A binder to this site on the RCK C-terminal domain of TrkA, the Trk system potassium uptake protein of Escherichia coli O6:H1, had to cover a largely hydrophobic β-sheet surface while accommodating the acidic and basic side chains around it. Burying nonpolar surface generally helps association, but burying a charge or a backbone polar group without a partner carries a cost.

The target sequence was: LQVVNFAEGKVSLAVVKAYYGGPLIGNALSTMREHMPHIDTRVAAIFRHDRPIRPQGSTIVEAGDEVFFIAASQHIRAVMSELQR

The starting binder was a nanobody (VHH) of 121 residues: EVQLVESGGRLVRTGGSLRLSCAASGDTLGVVVVGWFRQAPGKEREVVAEIFNFGGLTWHADFVKGRFTISRDNAKNTVYLQMNSLKPEDTAVYYCAALQIVTVRSLYKHWGQGTQVTVSS

The predicted pose of the binder on its target:
Amino acid sequence: LQVVNFAEGKVSLAVVKAYYGGPLIGNALSTMREHMPHIDTRVAAIFRHDRPIRPQGSTIVEAGDEVFFIAASQHIRAVMSELQR
Amino acid sequence: EVQLVESGGRLVRTGGSLRLSCAASGDTLGVVVVGWFRQAPGKEREVVAEIFNFGGLTWHADFVKGRFTISRDNAKNTVYLQMNSLKPEDTAVYYCAALQIVTVRSLYKHWGQGTQVTVSS
Repeated sequence: LQVVNFAEGKVSLAVVKAYYGGPLIGNALSTMREHMPHIDTRVAAIFRHDRPIRPQGSTIVEAGDEVFFIAASQHIRAVMSELQR
Repeated sequence: EVQLVESGGRLVRTGGSLRLSCAASGDTLGVVVVGWFRQAPGKEREVVAEIFNFGGLTWHADFVKGRFTISRDNAKNTVYLQMNSLKPEDTAVYYCAALQIVTVRSLYKHWGQGTQVTVSS
């Protein structure tokens, strides 16, 4: 599962796996908007060690985390590109 | 895993109002969206409204926009569907369902048993 659509295809849920050295590792979720100021997105869930954890602005992403985010469907490719570089 | 129970369905007159409840119990961690769906006899199930686990974000299908409102009370783990200006074509079994990220990558895998809404002329 990489993309699931809602709201008649206007909203998408996507997942990005956090890699060591990637832009998510070691940063609080609250800083995510600073990295993508032009894209409205929200972290909906984080899956760690095969179980969900509640995402909060203070949550620090670790290597191996699967970060689930919601964005307008037209922005999903851009969000994926920024988070997987 | 989460369990969902719908309630509040009953017979109402055209133009009337009704509020449906979707009570969640069990393990609700990882629920990212709750949706209301309906299925009338001889028709396919269709999504009515969705509420997401952040920011109060909601969506409503065009055929109910302005008449139905989805909402949530987090303290009670309950999602509501306020239904106003009801029409006979709203007659259906109404279901709530959730996407919960506790098993890999399931789209809306937790469903309630449904509650019947009948709208008379």

All structures and binding effects were computed from modelled interfaces, and none was measured. Residues were numbered sequentially along each chain, without an antibody numbering scheme. Each mutant carried a single swap in the binder and was compared with the template, meaning the best design up to that point.

Leu29Trp, in CDR1, left the predicted affinity about unchanged. The leucine had rested against target Pro52 and Arg54, and the larger indole kept both while reaching Ala45 and Phe47. Elsewhere, binder Val32 traded target Ala44 for Leu13, binder Phe52 gained target Ala7, and binder Leu107 gained target Leu13. The broader contact brought no evident advantage, and the swap was not kept.

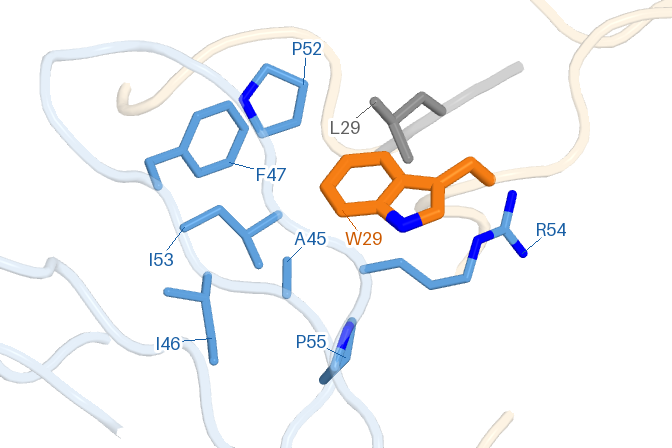
Leu29Trp, with the old side chain in gray, the new one in orange and target residues, including Ala45, Phe47, Pro52 and Arg54, in blue. These views use one predicted model apiece and draw its polar contacts as dashes; only those that persist from model to model count as bonds in the text.

After Tyr108Ile, in CDR3, the modelled interface was plausibly as stable as before. The tyrosine had lain against target Phe6, whereas the isoleucine found no consistent partner. Binder Val33, Phe52 and Leu99 also covered that ring, which may have made the tyrosine dispensable. The template stayed as it was.

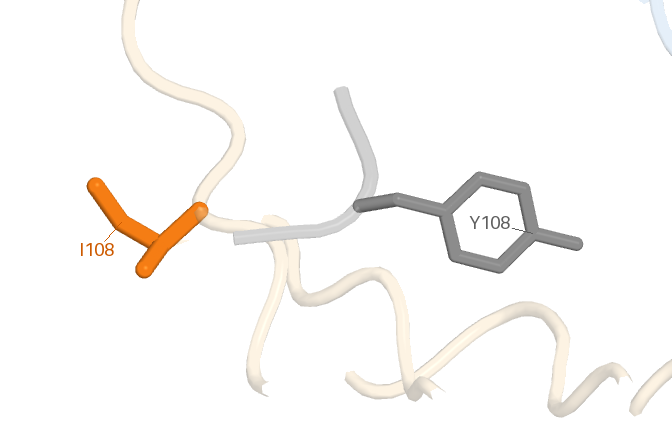
Tyr108Ile, with the old binder laid onto the new pose and no target residue close enough to be drawn.

The Leu29Asp mutant was predicted to associate about as readily as the template. Nonpolar contact with target Pro52 and Arg54 gave way to a salt bridge with that arginine, perhaps an even trade. Binder position 29 thus accepted aliphatic, aromatic and acidic side chains alike, and leucine was retained.

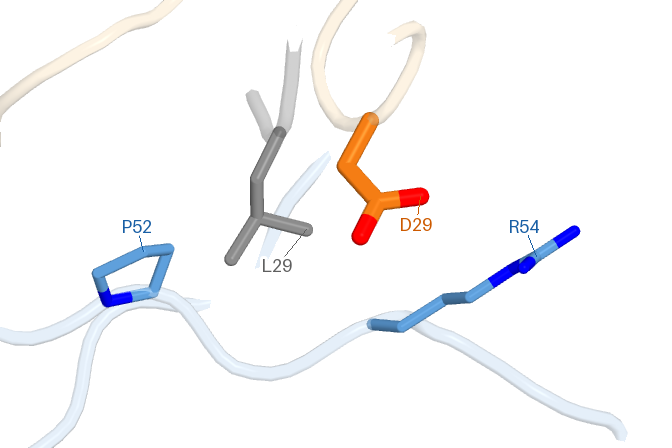
Leu29Asp beside target Pro52 and Arg54.

Glu50Trp, in CDR2, appeared unfavorable to predicted binding. The glutamate had leaned on target Phe6 and formed a hydrogen bond to the backbone of Ala7. With tryptophan, the binder could not be placed reliably, so the new contacts were unknown. Loss of the hydrogen-bonding carboxylate, the added bulk or both could have been responsible. The swap was discarded.

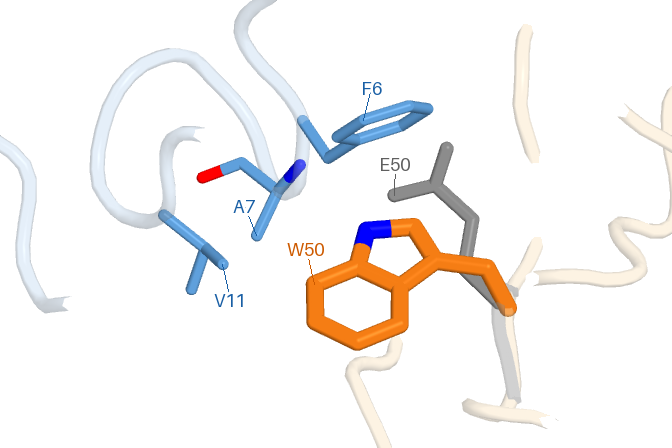
The Glu50Trp mutant laid onto the earlier design's pose, with target Phe6, Ala7 and Val11.

With Asn53Asp, also in CDR2, computed engagement of the target was comparable to that of the template. The asparagine had only grazed target Ala44. The aspartate made a backbone hydrogen bond to target Arg42, and binder Phe52 picked up contact with target Ala7. These additions gave no net benefit, and asparagine stayed.

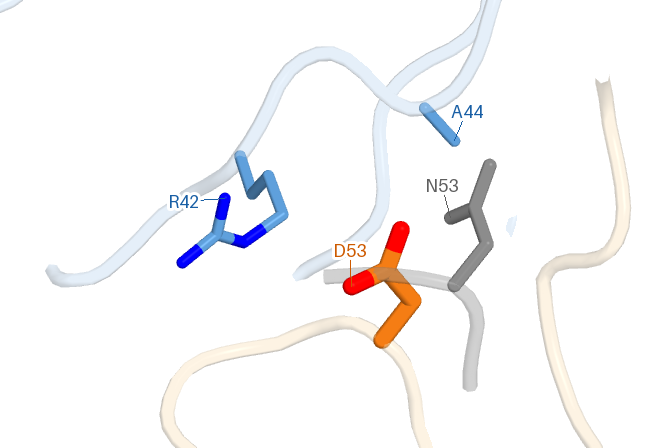
Asn53Asp with target Arg42 and Ala44.

Val102Leu, in CDR3, kept the expected affinity at about the same level. The valine had sat against target Pro52, while the longer leucine merely brushed Phe47. The proline contact therefore seemed to contribute little, possibly because binder Leu29 also covered that residue. The swap was not carried forward.

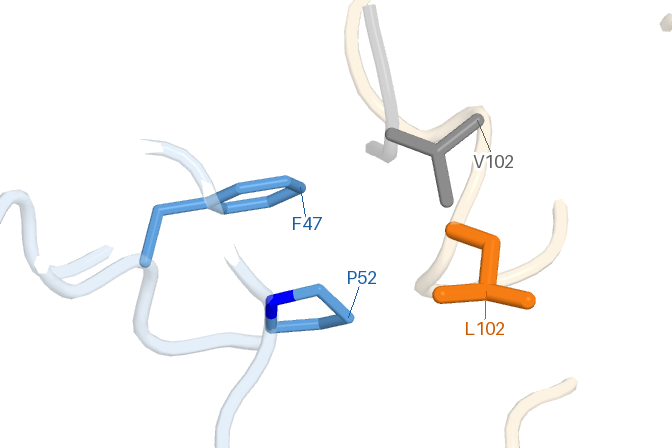
Val102Leu near target Phe47 and Pro52.

The computed interface after Arg105Ser, in CDR3, was plausibly no more or less stable. The arginine had formed a salt bridge with target Glu66, and the short serine made no lasting contact. Ion pairs often repay little more than the cost of stripping water from their charges, which could explain the indifference. The template kept its arginine.

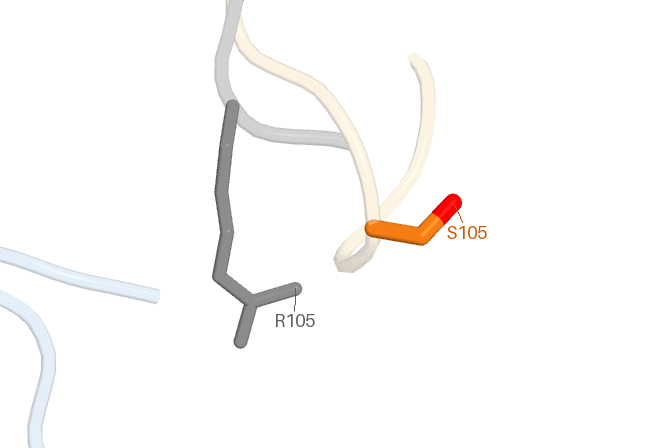
Arg105Ser, with the old binder superposed on the new pose and no target residue near enough to show.

The Phe52Trp mutant, altered in CDR2, was predicted to associate less readily than the template. The phenyl ring had fitted among target Phe6, Val11 and Ile70, a wholly nonpolar cluster. No dependable pose emerged with tryptophan, so it could only be inferred that the larger indole, with its polar NH, suited this space poorly. Phenylalanine was retained.

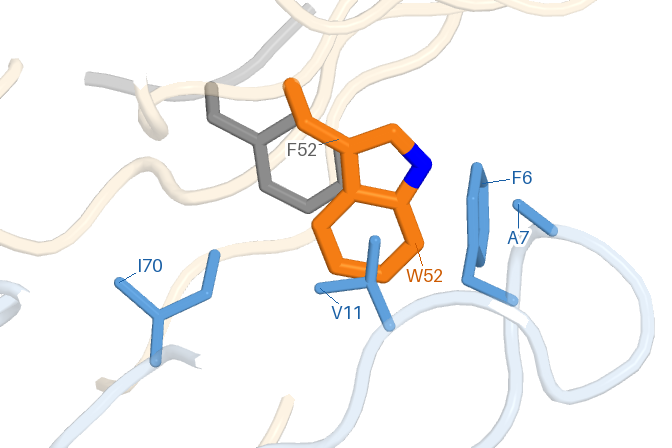
Phe52Trp with target Phe6, Ala7, Val11 and Ile70.

Placed in CDR1 of the template, Val32Trp seemed detrimental to modelled binding. The valine had met target Ala44, and the mutant's position on the target was uncertain. An alanine lets a partner approach the sheet closely, so an indole opposite it may have held the two surfaces apart. The swap was set aside.

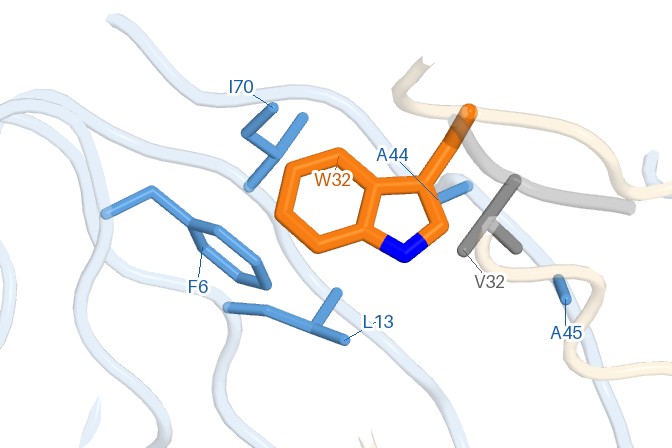
Val32Trp with target Phe6, Leu13, Ala44, Ala45 and Ile70.

Val104Pro, in CDR3, improved predicted engagement relative to the template. The valine had made no persistent contact, whereas the proline lay against target Phe47, Asp50 and Glu66. Proline rings pair well with aromatic side chains, and their restricted backbone can hold a loop in a shape suited to binding. Either effect may have contributed. This mutant became the template.

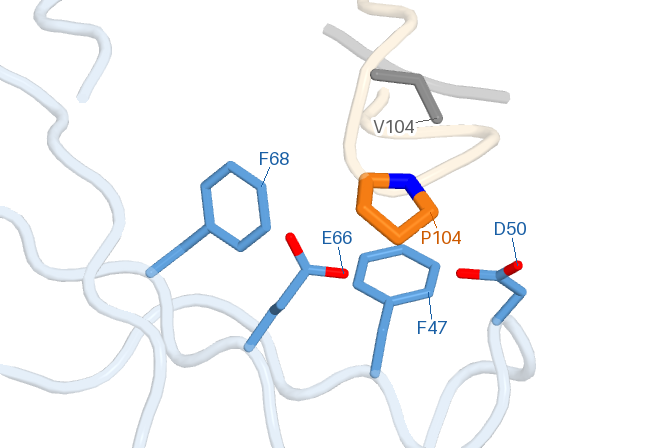
Val104Pro with target Phe47, Asp50, Glu66 and Phe68.

Glu50Asn sharply lowered the predicted affinity. In the new template the glutamate still formed its hydrogen bond to the backbone of target Ala7, but the asparagine mutant yielded no trustworthy pose. Asparagine is shorter and uncharged, and may have been unable to make that bond. Since a smaller and a larger replacement had both fared worse, loss of the glutamate's reach and charge was a likelier common cause than crowding. Glutamate was kept.

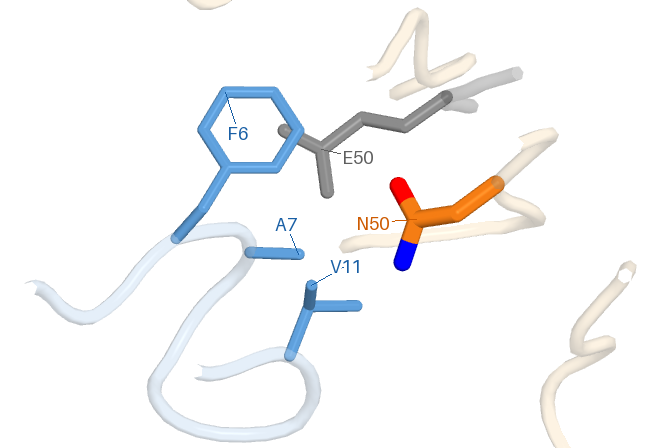
Glu50Asn with target Phe6, Ala7 and Val11.

After Phe54Val, in CDR2, the modelled interface was plausibly far more stable. The valine preserved the phenylalanine's contacts with target Arg42 and Ile70 and added Ala44. Neighboring binder Asn53 now settled against target Ala44 and formed a hydrogen bond to its backbone, suggesting that the smaller side chain let the loop seat more closely on the strand. The gain came even though binder Pro104 lost target Asp50 and the binder's framework Asp62 came near the like charge of target Glu8. The mutant, carrying both Pro104 and Val54, became the template.

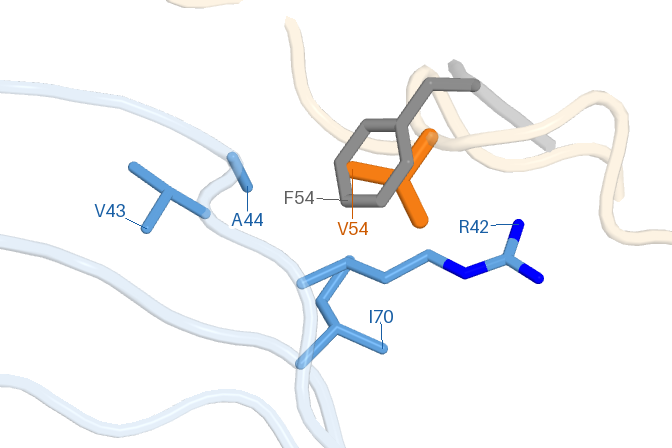
Phe54Val with target Arg42, Val43, Ala44 and Ile70.

The Thr103Ser mutant, altered in CDR3, was expected to associate about as readily as the template. Threonine and serine each only skimmed target Phe47, so the missing methyl group probably buried little. Binder Arg105 lost its salt bridge with target Glu66 at no apparent cost, in keeping with Arg105Ser. The template was unchanged.

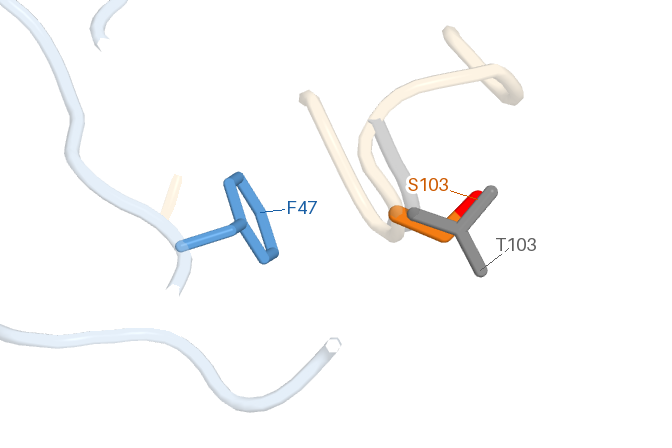
Thr103Ser beside target Phe47.

Leu99Pro, in CDR3, appeared to work against predicted binding. Like the leucine, the proline touched target Phe6, but farther along the loop binder Pro104 lost target Phe47 and Glu66, and binder Arg105 lost a salt bridge with target Asp50. New contacts from binder Val32 to target Leu13 and from binder Tyr108 to target Phe6 did not compensate. A proline near the base of CDR3 may have redirected the loop, so that a constraint welcome at position 104 was harmful here. The swap was rejected.

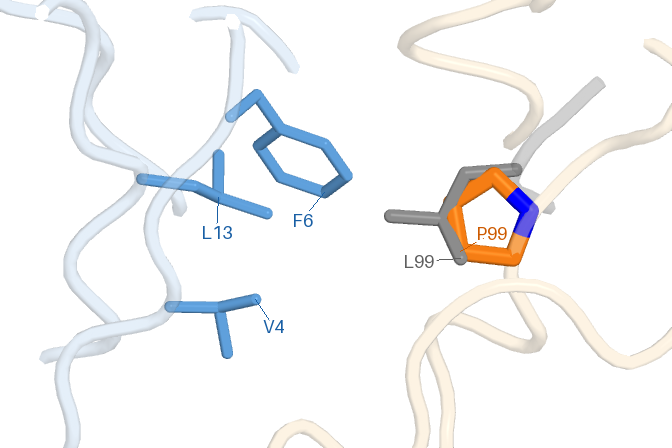
Leu99Pro with target Val4, Phe6 and Leu13.

Asn53Asp, made this time in the template bearing Val54 and Pro104, greatly reduced computed engagement. The asparagine had rested on target Ala44 and bonded to its backbone, whereas the aspartate made only glancing contact with target Arg42. Binder Asp62 was no longer close to target Glu8, but this did not rescue the mutant. A carboxylate cannot donate a hydrogen bond as an amide can, and is costlier to bury. The same swap had probably been harmless earlier because the asparagine was then scarcely engaged. Asparagine was retained.

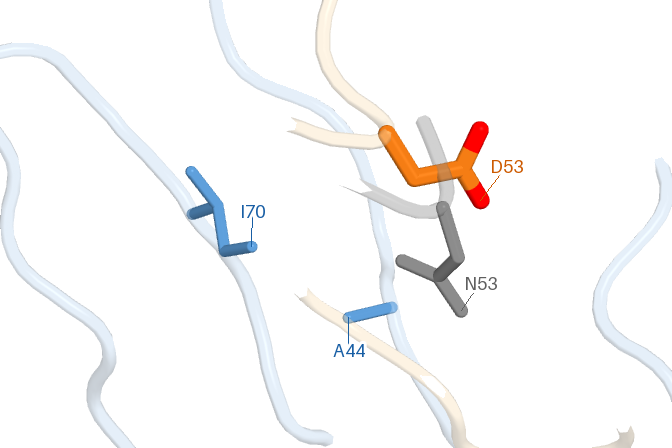
Asn53Asp with target Ala44 and Ile70.

Leu99Phe raised the predicted affinity. The phenylalanine kept the leucine's contact with target Phe6, now as an aromatic pair, and binder Leu107 gained contact with target Val4. The larger ring may have filled this hydrophobic region more completely without the backbone restriction of proline. The swap was carried forward.

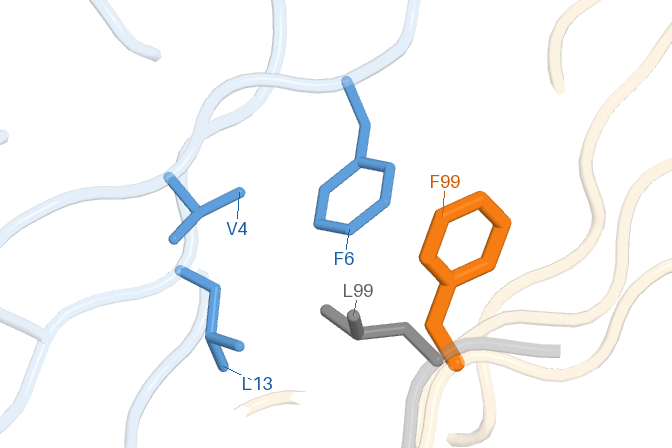
Leu99Phe with target Val4, Phe6 and Leu13.

The best design overall combined Phe54Val, Leu99Phe and Val104Pro. It was predicted to bind far better than the starting nanobody, and its interface was modelled with confidence.

Its sequence was: EVQLVESGGRLVRTGGSLRLSCAASGDTLGVVVVGWFRQAPGKEREVVAEIFNVGGLTWHADFVKGRFTISRDNAKNTVYLQMNSLKPEDTAVYYCAAFQIVTPRSLYKHWGQGTQVTVSS

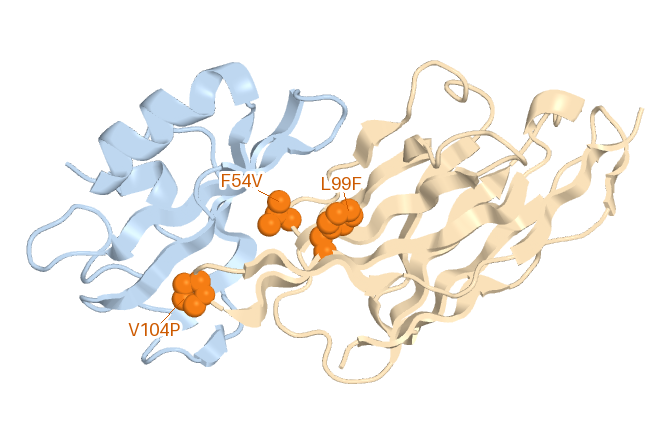
The whole final complex, with the target in pale blue, the binder in pale orange and the side chains from Phe54Val, Leu99Phe and Val104Pro as orange spheres.

Taken together, the predictions favored a binder that covered the hydrophobic sheet with closely fitted side chains and made hydrogen bonds to the target's backbone. In CDR2, this meant glutamate at 50 for the backbone of target Ala7, phenylalanine at 52 for target Phe6, Val11 and Ile70, and asparagine at 53 for the backbone of target Ala44, with a compact valine beside it at 54. In CDR1, the small Val32 suited the surface at target Ala44. In CDR3, the predictions preferred phenylalanine at 99 against target Phe6 and proline at 104 against target Phe47 and Glu66. Binder Ile101 covered target Leu13, Phe47 and Phe68, although no swap tested its importance.

The swaps tried at binder positions 29, 102, 103, 105 and 108 mattered little, even when they made or broke a salt bridge. The predictions disfavored tryptophan at 32, 50 or 52, asparagine at 50, the bulky phenylalanine at 54, proline at 99, and aspartate at 53 once the asparagine there had engaged the target's backbone.